Side-chain swaps in a nanobody against a DUF3768 protein

The target is a DUF3768 domain-containing protein from Alphaproteobacteria, and the binder is a nanobody of 115 residues. All structures and binding effects described here come from computation, not measurement.

Target sequence: MNDAAKIAILNDRARQTFMDCRVVITQGIQSLGETATAEILSAVQSFDAFTADNDPYGEHDFGKIIYAGTDVFWKWDYYDLDFTMHSPDPTDTTVTARVLTIMLAEEY

Starting design: QVQLVESGGALVQPGGSLRLSCAASGFTIRIIDMRWYRQAPGKEREWVAGMYPAIGRLSYEDSVKGRFTISRDDARNTVYLQMNSLKPEDTAVYYCNVKLHREYWGQGTQVTVSS

Here is the predicted structure of the unmutated complex.
């Protein structure tokens, strides 16, 4: 299994469960209200619409959902455990801090 | 296409100050992690500072904490490194860096601290 496929498995697992990662919800998302925020989080967890066009590297590290006519982006970033640099190996969870950011498209 | 262009490097005396700039094009820096690295002659490139806007974090290598400050101007799509209390060991080529799907580097700007 190549590194992109390993990363995609780890990213999917963390996105679907919100386990083994930090989830950042931007102020733009929160301003839509508690109900909207909860529904957006559920939609991000259930996202599976990856294509060659929107996921050309096969890492499942970025996606777009539409909530009530509003475009929402989510993305992964990988850090070392001290949050100083990029993770030395995003396929290795013992050296990687995963951060999922959920934001309005206009915030990106 | 992604480009990073550093500027502001100069020759300064110990104890002096410089402000480096990194102008970014081909992407918007607002929510994207941006980092500064430096490379002294005969040494490997080393991380200096990082700005991680999604998690609201600024990080610094131990030897520059309290002396260097990373900042940004979203309207100019530019990241800065303010360097105060410069020491001869800060002499290096300074690079800004972004990792999108690929890692991108600027050409570097030379900082020389010498009396």
């Amino acid at each position: 299994m190549n590194d992109a496929a390993k990363i995609a498995i780890l990213n999917d697992r963390a996105r679907q469960t919100f386990m083994d990662c930090r989830v950042v919800i931007t102020q733009g998302i929160q301003s839509l209200g508690e109900t909207a925020t909860a529904e957006i989080l559920s939609a991000v967890q259930s996202f599976d619409a990856f294509t060659a066009d929107n996921d050309p590297y096969g890492e499942h590290d970025f996606g777009k959902i539409i909530y009530a006519g509003t475009d929402v982006f989510w993305k992964w970033d990988y850090y070392d455990l001290d949050f100083t640099m990029h993770s030395p190996d995003p396929t290795d969870t013992t050296v990687t801090a995963r951060v999922l950011t959920i934001m309005l498209a206009e915030e990106y | 296409q992604v480009q990073l262009v550093e500027s502001g490097g100069a020759l300064v005396q110990p104890g002096g100050s410089l402000r480096l700039s990194c102008a970014a094009s081909g992407f918007t820096i607002r929510i994207i992690d941006m980092r500064w690295y430096r490379q002294a002659p005969g040494k490997e490139r080393e991380w200096v500072a990082g700005m991680y806007p999604a998690i609201g974090r600024l990080s610094y290598e131990d030897s520059v904490k309290g002396r260097f400050t990373i900042s940004r101007d979203d309207a100019r799509n530019t990241v800065y490194l303010q360097m105060n209390s410069l020491k001869p060991e800060d002499t290096a080529v300074y690079y800004c860096n972004v990792k999108l799907h690929r890692e991108y580097w600027g050409q570097g700007t030379q900082v020389t601290v010498s009396s």

Numbering runs sequentially along each chain and follows no antibody scheme. The starting nanobody sets CDR2 against the target's stretch from Y79 to T84 and the nearby strands, while its framework W47 lies on target T84 and M85. CDR1 reaches target Y79, M85, H86, M103 and Y108, and CDR3 touches target Y57 and H86. Each design is made from the best one so far, called the reference, and compared with it.

1. The first design is D33I+Y52E. Binder D33 hydrogen-bonds to target Y79 but sits near the like charge of target D77, while binder Y52 rests on target Y79 and T84 and bonds to the T84 backbone. Predicted binding deteriorates sharply. No reliable pose emerges, so the cost of removing a polar contact cannot be separated from that of trading an aromatic ring for a charge.

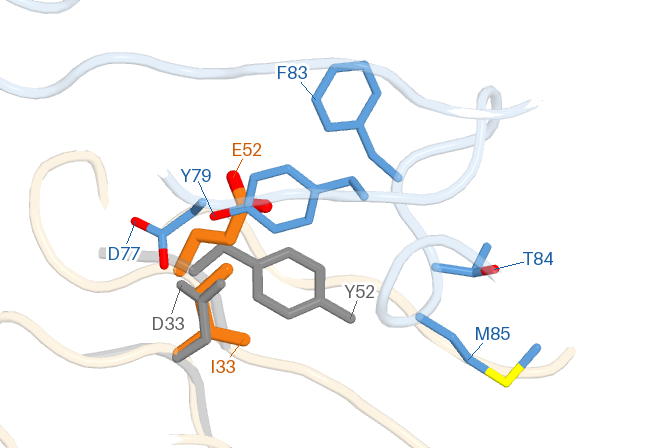
D33I+Y52E laid onto the reference pose near target D77, Y79 and T84, with old side chains gray, new ones orange and target residues blue. Throughout, dashed lines are the polar contacts of just the one model drawn; the text follows the consensus of the predictions, so the two can differ.

2. In R30Y+I55E, binder R30 only grazes target E106 and E107, whereas I55 nestles against target R22, F83 and V99. With these swaps, the binder is expected to bind far less avidly. Its placement becomes uncertain. A carboxylate may be poorly suited to the nonpolar F83 and V99, even with an arginine nearby, though R30Y could contribute.

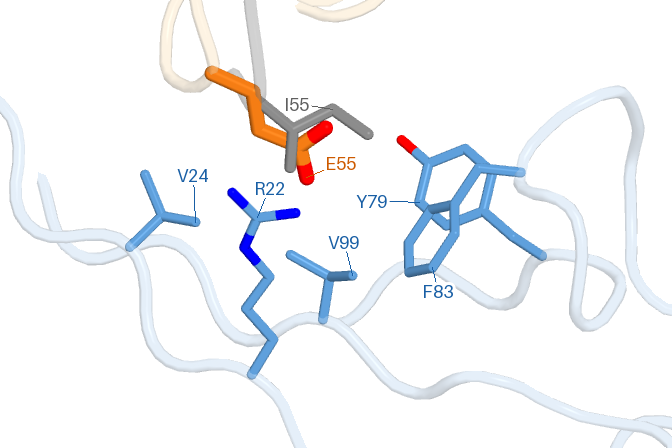
I55E among target R22, Y79, F83 and V99.

3. I31E+I55G+S59I changes binder I31, which lies on target M103, along with I55 on its largely nonpolar patch and S59, which hydrogen-bonds to the backbone of target F83. In the model, the combination seems to hurt binding badly. There is no dependable structure to inspect, but losing hydrophobic packing in both CDR1 and CDR2 is a plausible cause, as is added bulk at 59.

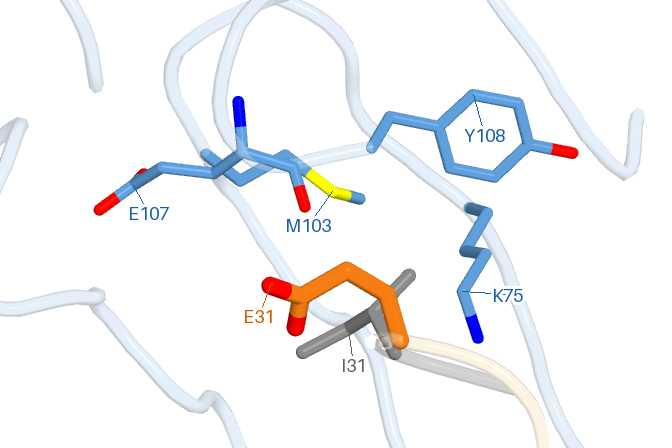
I31E laid onto the reference pose near target K75, M103, E107 and Y108.

4. Y52W+R57I+K99N replaces the binder's tyrosine on target Y79 and T84, its arginine on target F83 and its lysine on target H86. This variant's computed affinity is far lower than that of the reference. It finds no convincing pose. Keeping an aromatic ring at 52 is not enough in this combination, although any of the swaps could be responsible.

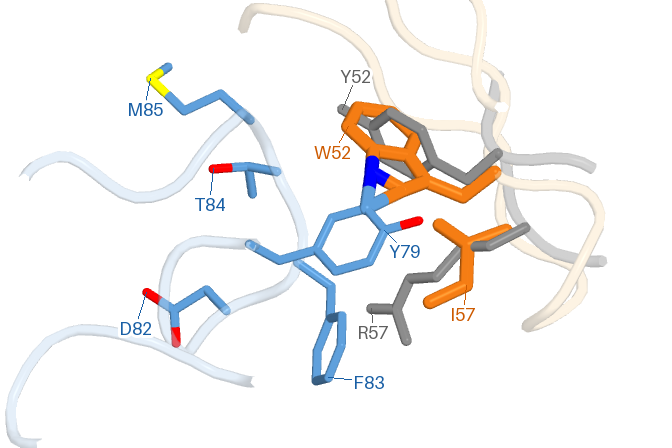
Y52W and R57I beside target Y79, F83 and T84.

5. S59L alone replaces the small CDR2 serine that bonds to the backbone of target F83. Modelled binding deteriorates greatly after the swap, and the binder can no longer be placed with confidence. Leucine is larger than serine and has no hydroxyl, so either crowding against the target loop or the missing hydrogen bond could explain this result.

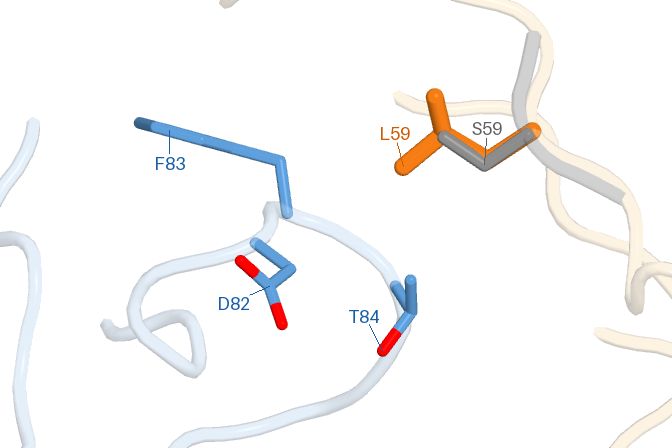
S59L laid onto the reference pose beside target D82, F83 and T84.

6. Y52K changes only the binder ring that lies against target Y79 and T84. With lysine there, the binder is predicted to hold the target much less avidly. No trustworthy pose results. Because the swap stands alone, it shows that position 52 matters, presumably because a flexible, charged chain cannot supply tyrosine's flat packing surface.

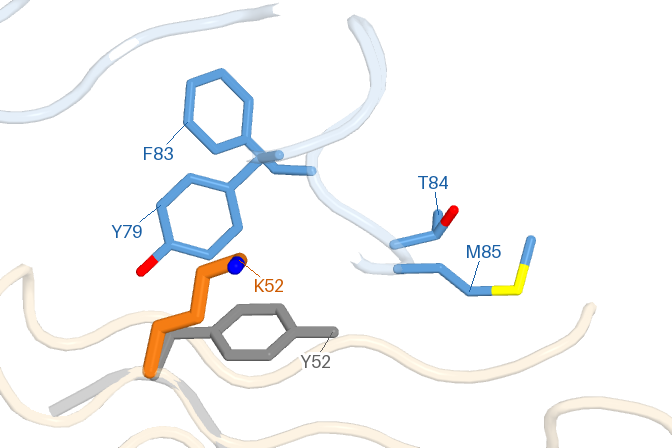
Y52K laid onto the reference pose near target Y79, T84 and M85.

7. R30V+I32H+R35Q reworks CDR1, where R30 brushes target E106 and E107, I32 leans on target Y108, and R35 lies against target M85 and H86. By prediction, the set seems to help binding, and it becomes the reference. Binder V30 has no steady partner, H32 keeps target Y108 and adds K75, and Q35 only skims target H86. Binder D33 gains a hydrogen bond to that histidine, Y52 reaches target M85, and S59 shifts its bond to the target's T84 backbone, while H101 leaves target Y57. A shorter residue at 35 may let H86 pair with the binder's aspartate, but no single swap can take the credit.

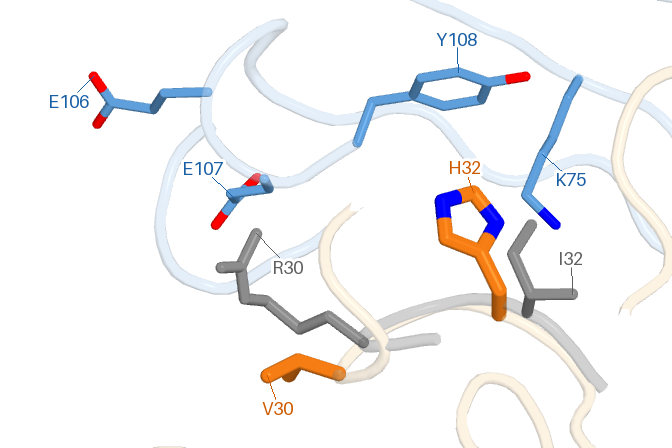
I32H and R30V near target K75, E106, E107 and Y108.

8. In T28V+D33S+R57Q, binder T28 lightly touches the target's end at E106 to Y108, D33 bonds to target Y79 and H86, and R57 rests on target F83. Predicted affinity is much lower than the reference's. Binder S33 keeps the Y79 bond but loses the H86 bond and the packing on both rings. Meanwhile V28 packs and makes a backbone bond with target Y108, Q57 bonds to the target's F83 backbone, and Q35 bonds to target H86. These gains may fail to replace what aspartate provides, though the contacts do not clearly explain so large a drop.

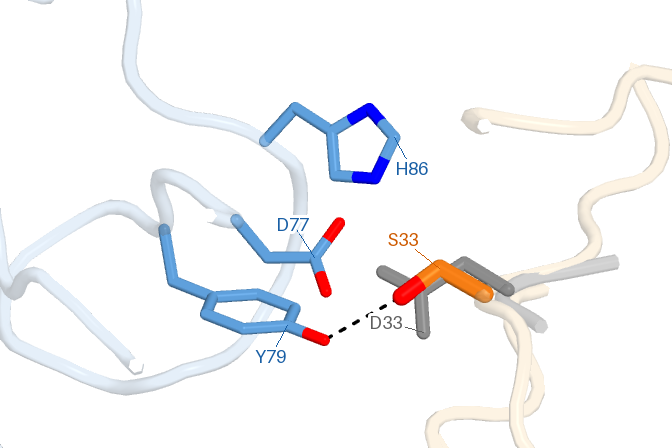
D33S beside target D77, Y79 and H86.

9. I31V+Q35R shortens the binder isoleucine on target T101 and M103 and restores arginine where glutamine skims target H86. Computed binding deteriorates. Binder V31 leaves those strand residues for target E107, and R35 bonds to target H86 while D33 loses its own bond there. Binder I55 also loses target Y79. Thinner hydrophobic packing and competition for the histidine are both reasonable explanations.

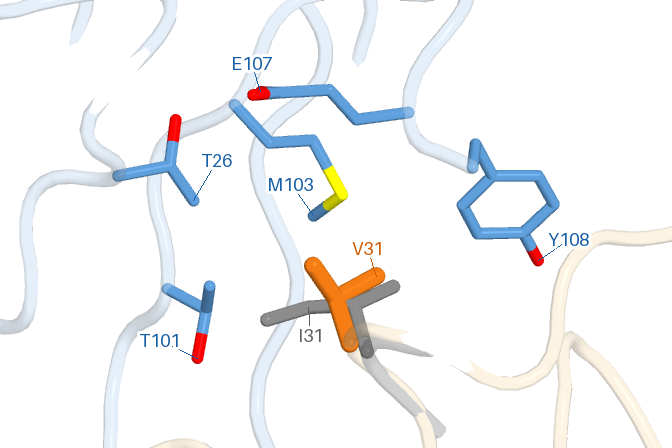
I31V near target T101, M103 and E107.

10. Y52R replaces the binder tyrosine that now lies on target Y79 and M85. With this swap, the model suggests, the binder may well bind far less avidly. R52 still touches target Y79 and bonds to the T84 backbone, while target H86 trades binder D33 for Q35 as its hydrogen-bond partner. As with lysine, a long cation seems a poor substitute for the ring, even when it reaches similar neighbours.

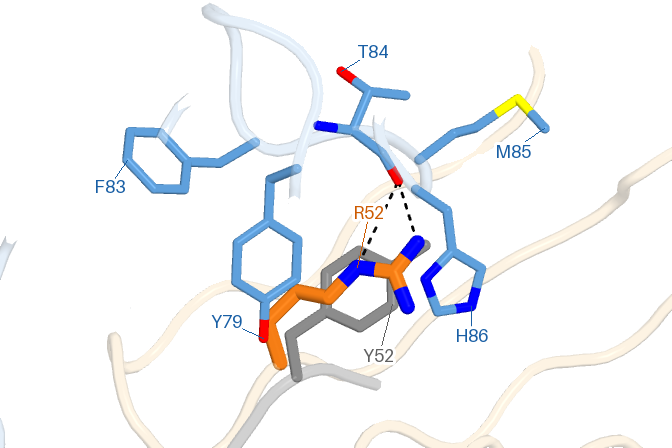
Y52R among target Y79, T84, M85 and H86.

11. A54S+S59Y+R102V alters binder A54 on target V24, S59 on target T84, and R102, which lies against target Y57 and forms a salt bridge with target E59. In the prediction, this seems to hurt binding severely. No pose is well supported. Valine cannot keep the salt bridge, and tyrosine again puts bulk at 59, so there is more than one likely cause.

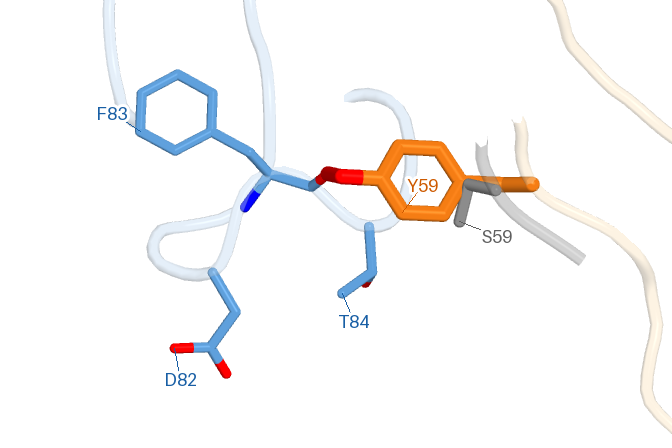
S59Y beside target D82, F83 and T84.

12. S59G removes the binder side chain that touches target T84 and bonds to its backbone. The variant's modelled affinity is about the same as that of the reference, which stays in place. G59 makes only faint contact with target T84, and binder Y52 now settles against that residue. The serine's hydrogen bond therefore looks dispensable, which points to size as the likelier problem with leucine.

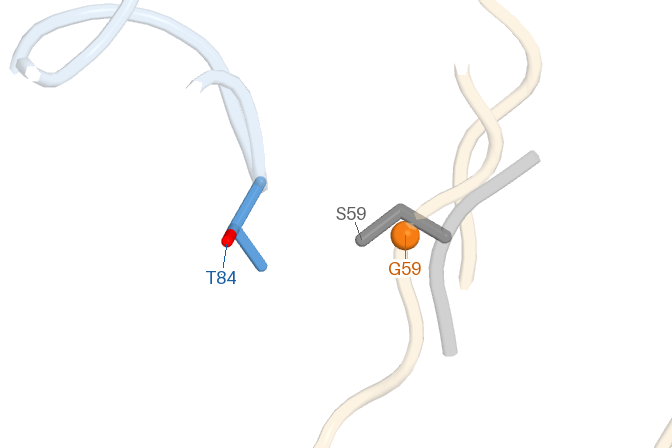
S59G next to target T84.

13. Y52N+I55V+H101K changes binder Y52 on target Y79 and M85, I55 on target R22, Y79, F83 and V99, and H101 on target F62. Predicted binding deteriorates steeply, leaving no credible pose. Shrinking both CDR2 residues probably strips packing from around target Y79, although the effect of the new CDR3 lysine cannot be separated out.

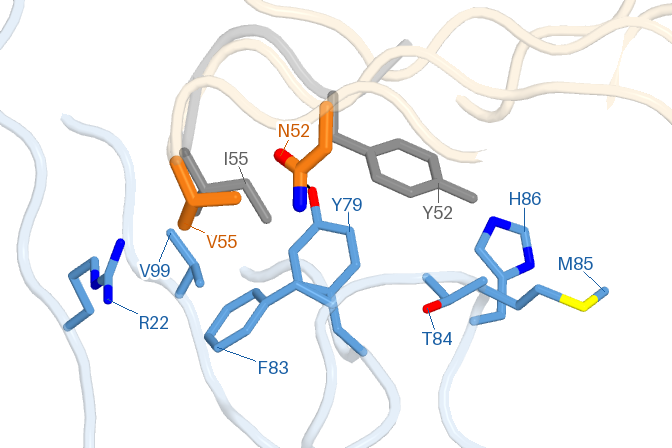
I55V and Y52N among target R22, Y79, F83, M85 and V99.

14. F27V trims a CDR1 phenylalanine that scarcely reaches target Y108. With valine, the binder is expected to bind more avidly, and the swap is carried into the reference. V27 itself has no lasting target contact. Binder Y52 shifts from target M85 to T84, and binder H101 regains target Y57. The benefit may be indirect, through how CDR1 sits, but the contacts do not establish a cause.

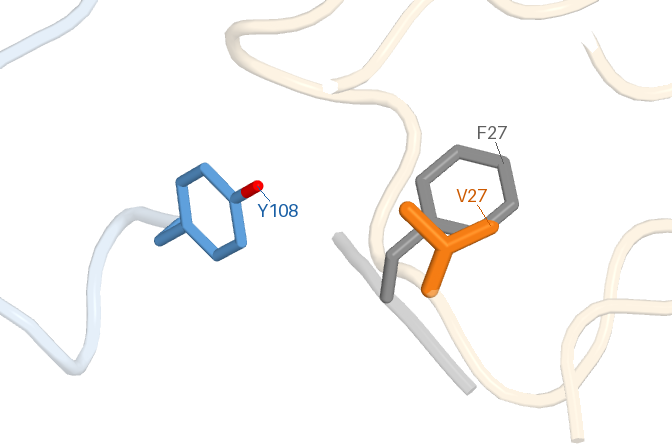
F27V near target Y108.

15. I31V+Q35R is now applied to the updated reference, where binder I31 lies on target T101, M103 and Y108, and Q35 grazes target H86. In the model, the pair seems to hurt binding. V31 keeps M103 and Y108 and adds target E107 and K75, with a backbone bond to the latter, but loses T101. Binder R35 rests on target M85 and bonds to H86. Once more, binder D33 loses its H86 bond and I55 loses target Y79, and R57 also gives up its bond to the target's F83 backbone. The recurring losses suggest that these contacts matter more than the ones gained.

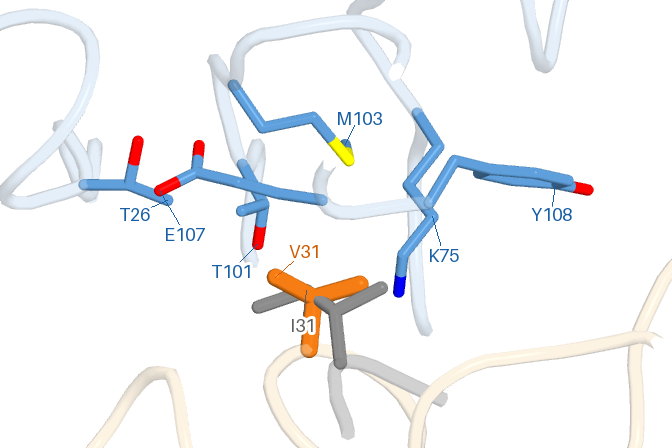
I31V among target K75, T101, M103, E107 and Y108.

16. V30L+L100F enlarges binder V30, which has no steady target partner, and CDR3 L100, which leans on target Y108. Computed affinity is higher than the reference's, and both swaps are kept. L30 just reaches target E107, F100 stays against Y108, and binder H101 gains a hydrogen bond to that tyrosine while leaving target Y57. Ring-to-ring packing at Y108 is an appealing explanation, but neither swap is tested alone.

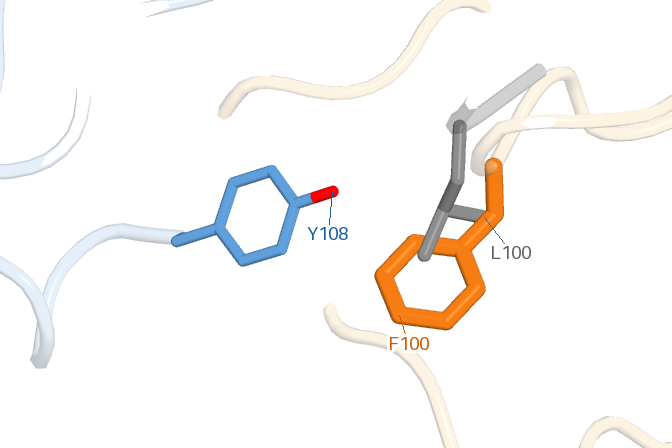
L100F beside target Y108.

17. L30I+D33I changes the binder leucine that brushes target E107 and the aspartate that bonds to target Y79 and H86 near D77. Predicted binding deteriorates drastically, and no reliable pose remains. Isoleucine would relieve the like-charge pairing, but its side chain cannot hydrogen-bond. Every design that replaces D33 fares far worse, suggesting that its bonds outweigh the repulsion, although other swaps always accompany the change.

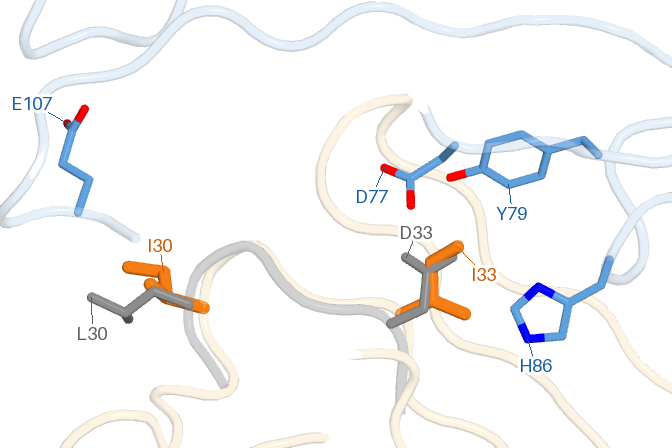
D33I and L30I near target D77, Y79, H86 and E107.

The best overall is design 16, which differs from the start by F27V+R30L+I32H+R35Q+L100F. It is predicted to bind far better than the starting nanobody, and its interface is modelled with confidence.

Final design: QVQLVESGGALVQPGGSLRLSCAASGVTILIHDMQWYRQAPGKEREWVAGMYPAIGRLSYEDSVKGRFTISRDDARNTVYLQMNSLKPEDTAVYYCNVKFHREYWGQGTQVTVSS

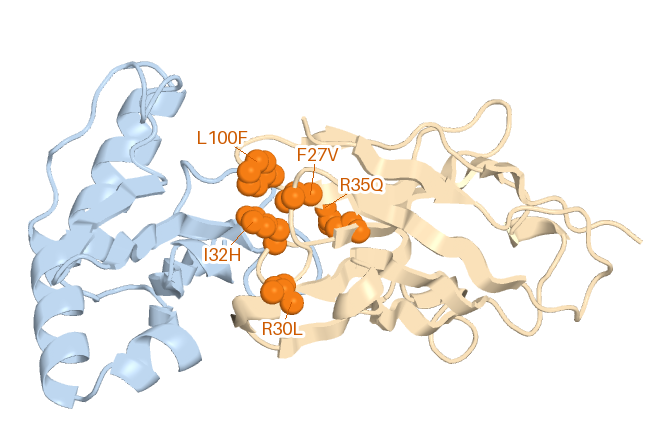
The whole final complex, with the target pale blue, the binder pale orange and the side chains that differ from the start as orange spheres.

The predictions favor a binder that covers target Y79 and the loop from D82 to H86 with both packing and hydrogen bonds. The clearest requirements are tyrosine at binder position 52, against target Y79 and T84, and a small residue at 59, either serine or glycine. Combined swaps also support aspartate at 33, bonded to target Y79 and H86, isoleucine at 55 on the patch around target F83 and V99, and isoleucine at 31 on target T101 and M103. Binder W47, R57 and K99 complete the hold on the loop.

Around target Y108, the favored design places binder H32 and F100 for packing and H101 for a hydrogen bond, while R102 pairs with target E59. At the edge of the interface, valine is preferred to phenylalanine at binder position 27, and the best design has leucine and glutamine in place of the arginines at 30 and 35. The predictions argue against charge at 52, bulk at 59 and the I31V+Q35R pair and, less directly, against shrinking or charging I55 or giving up D33 to escape a nearby like charge.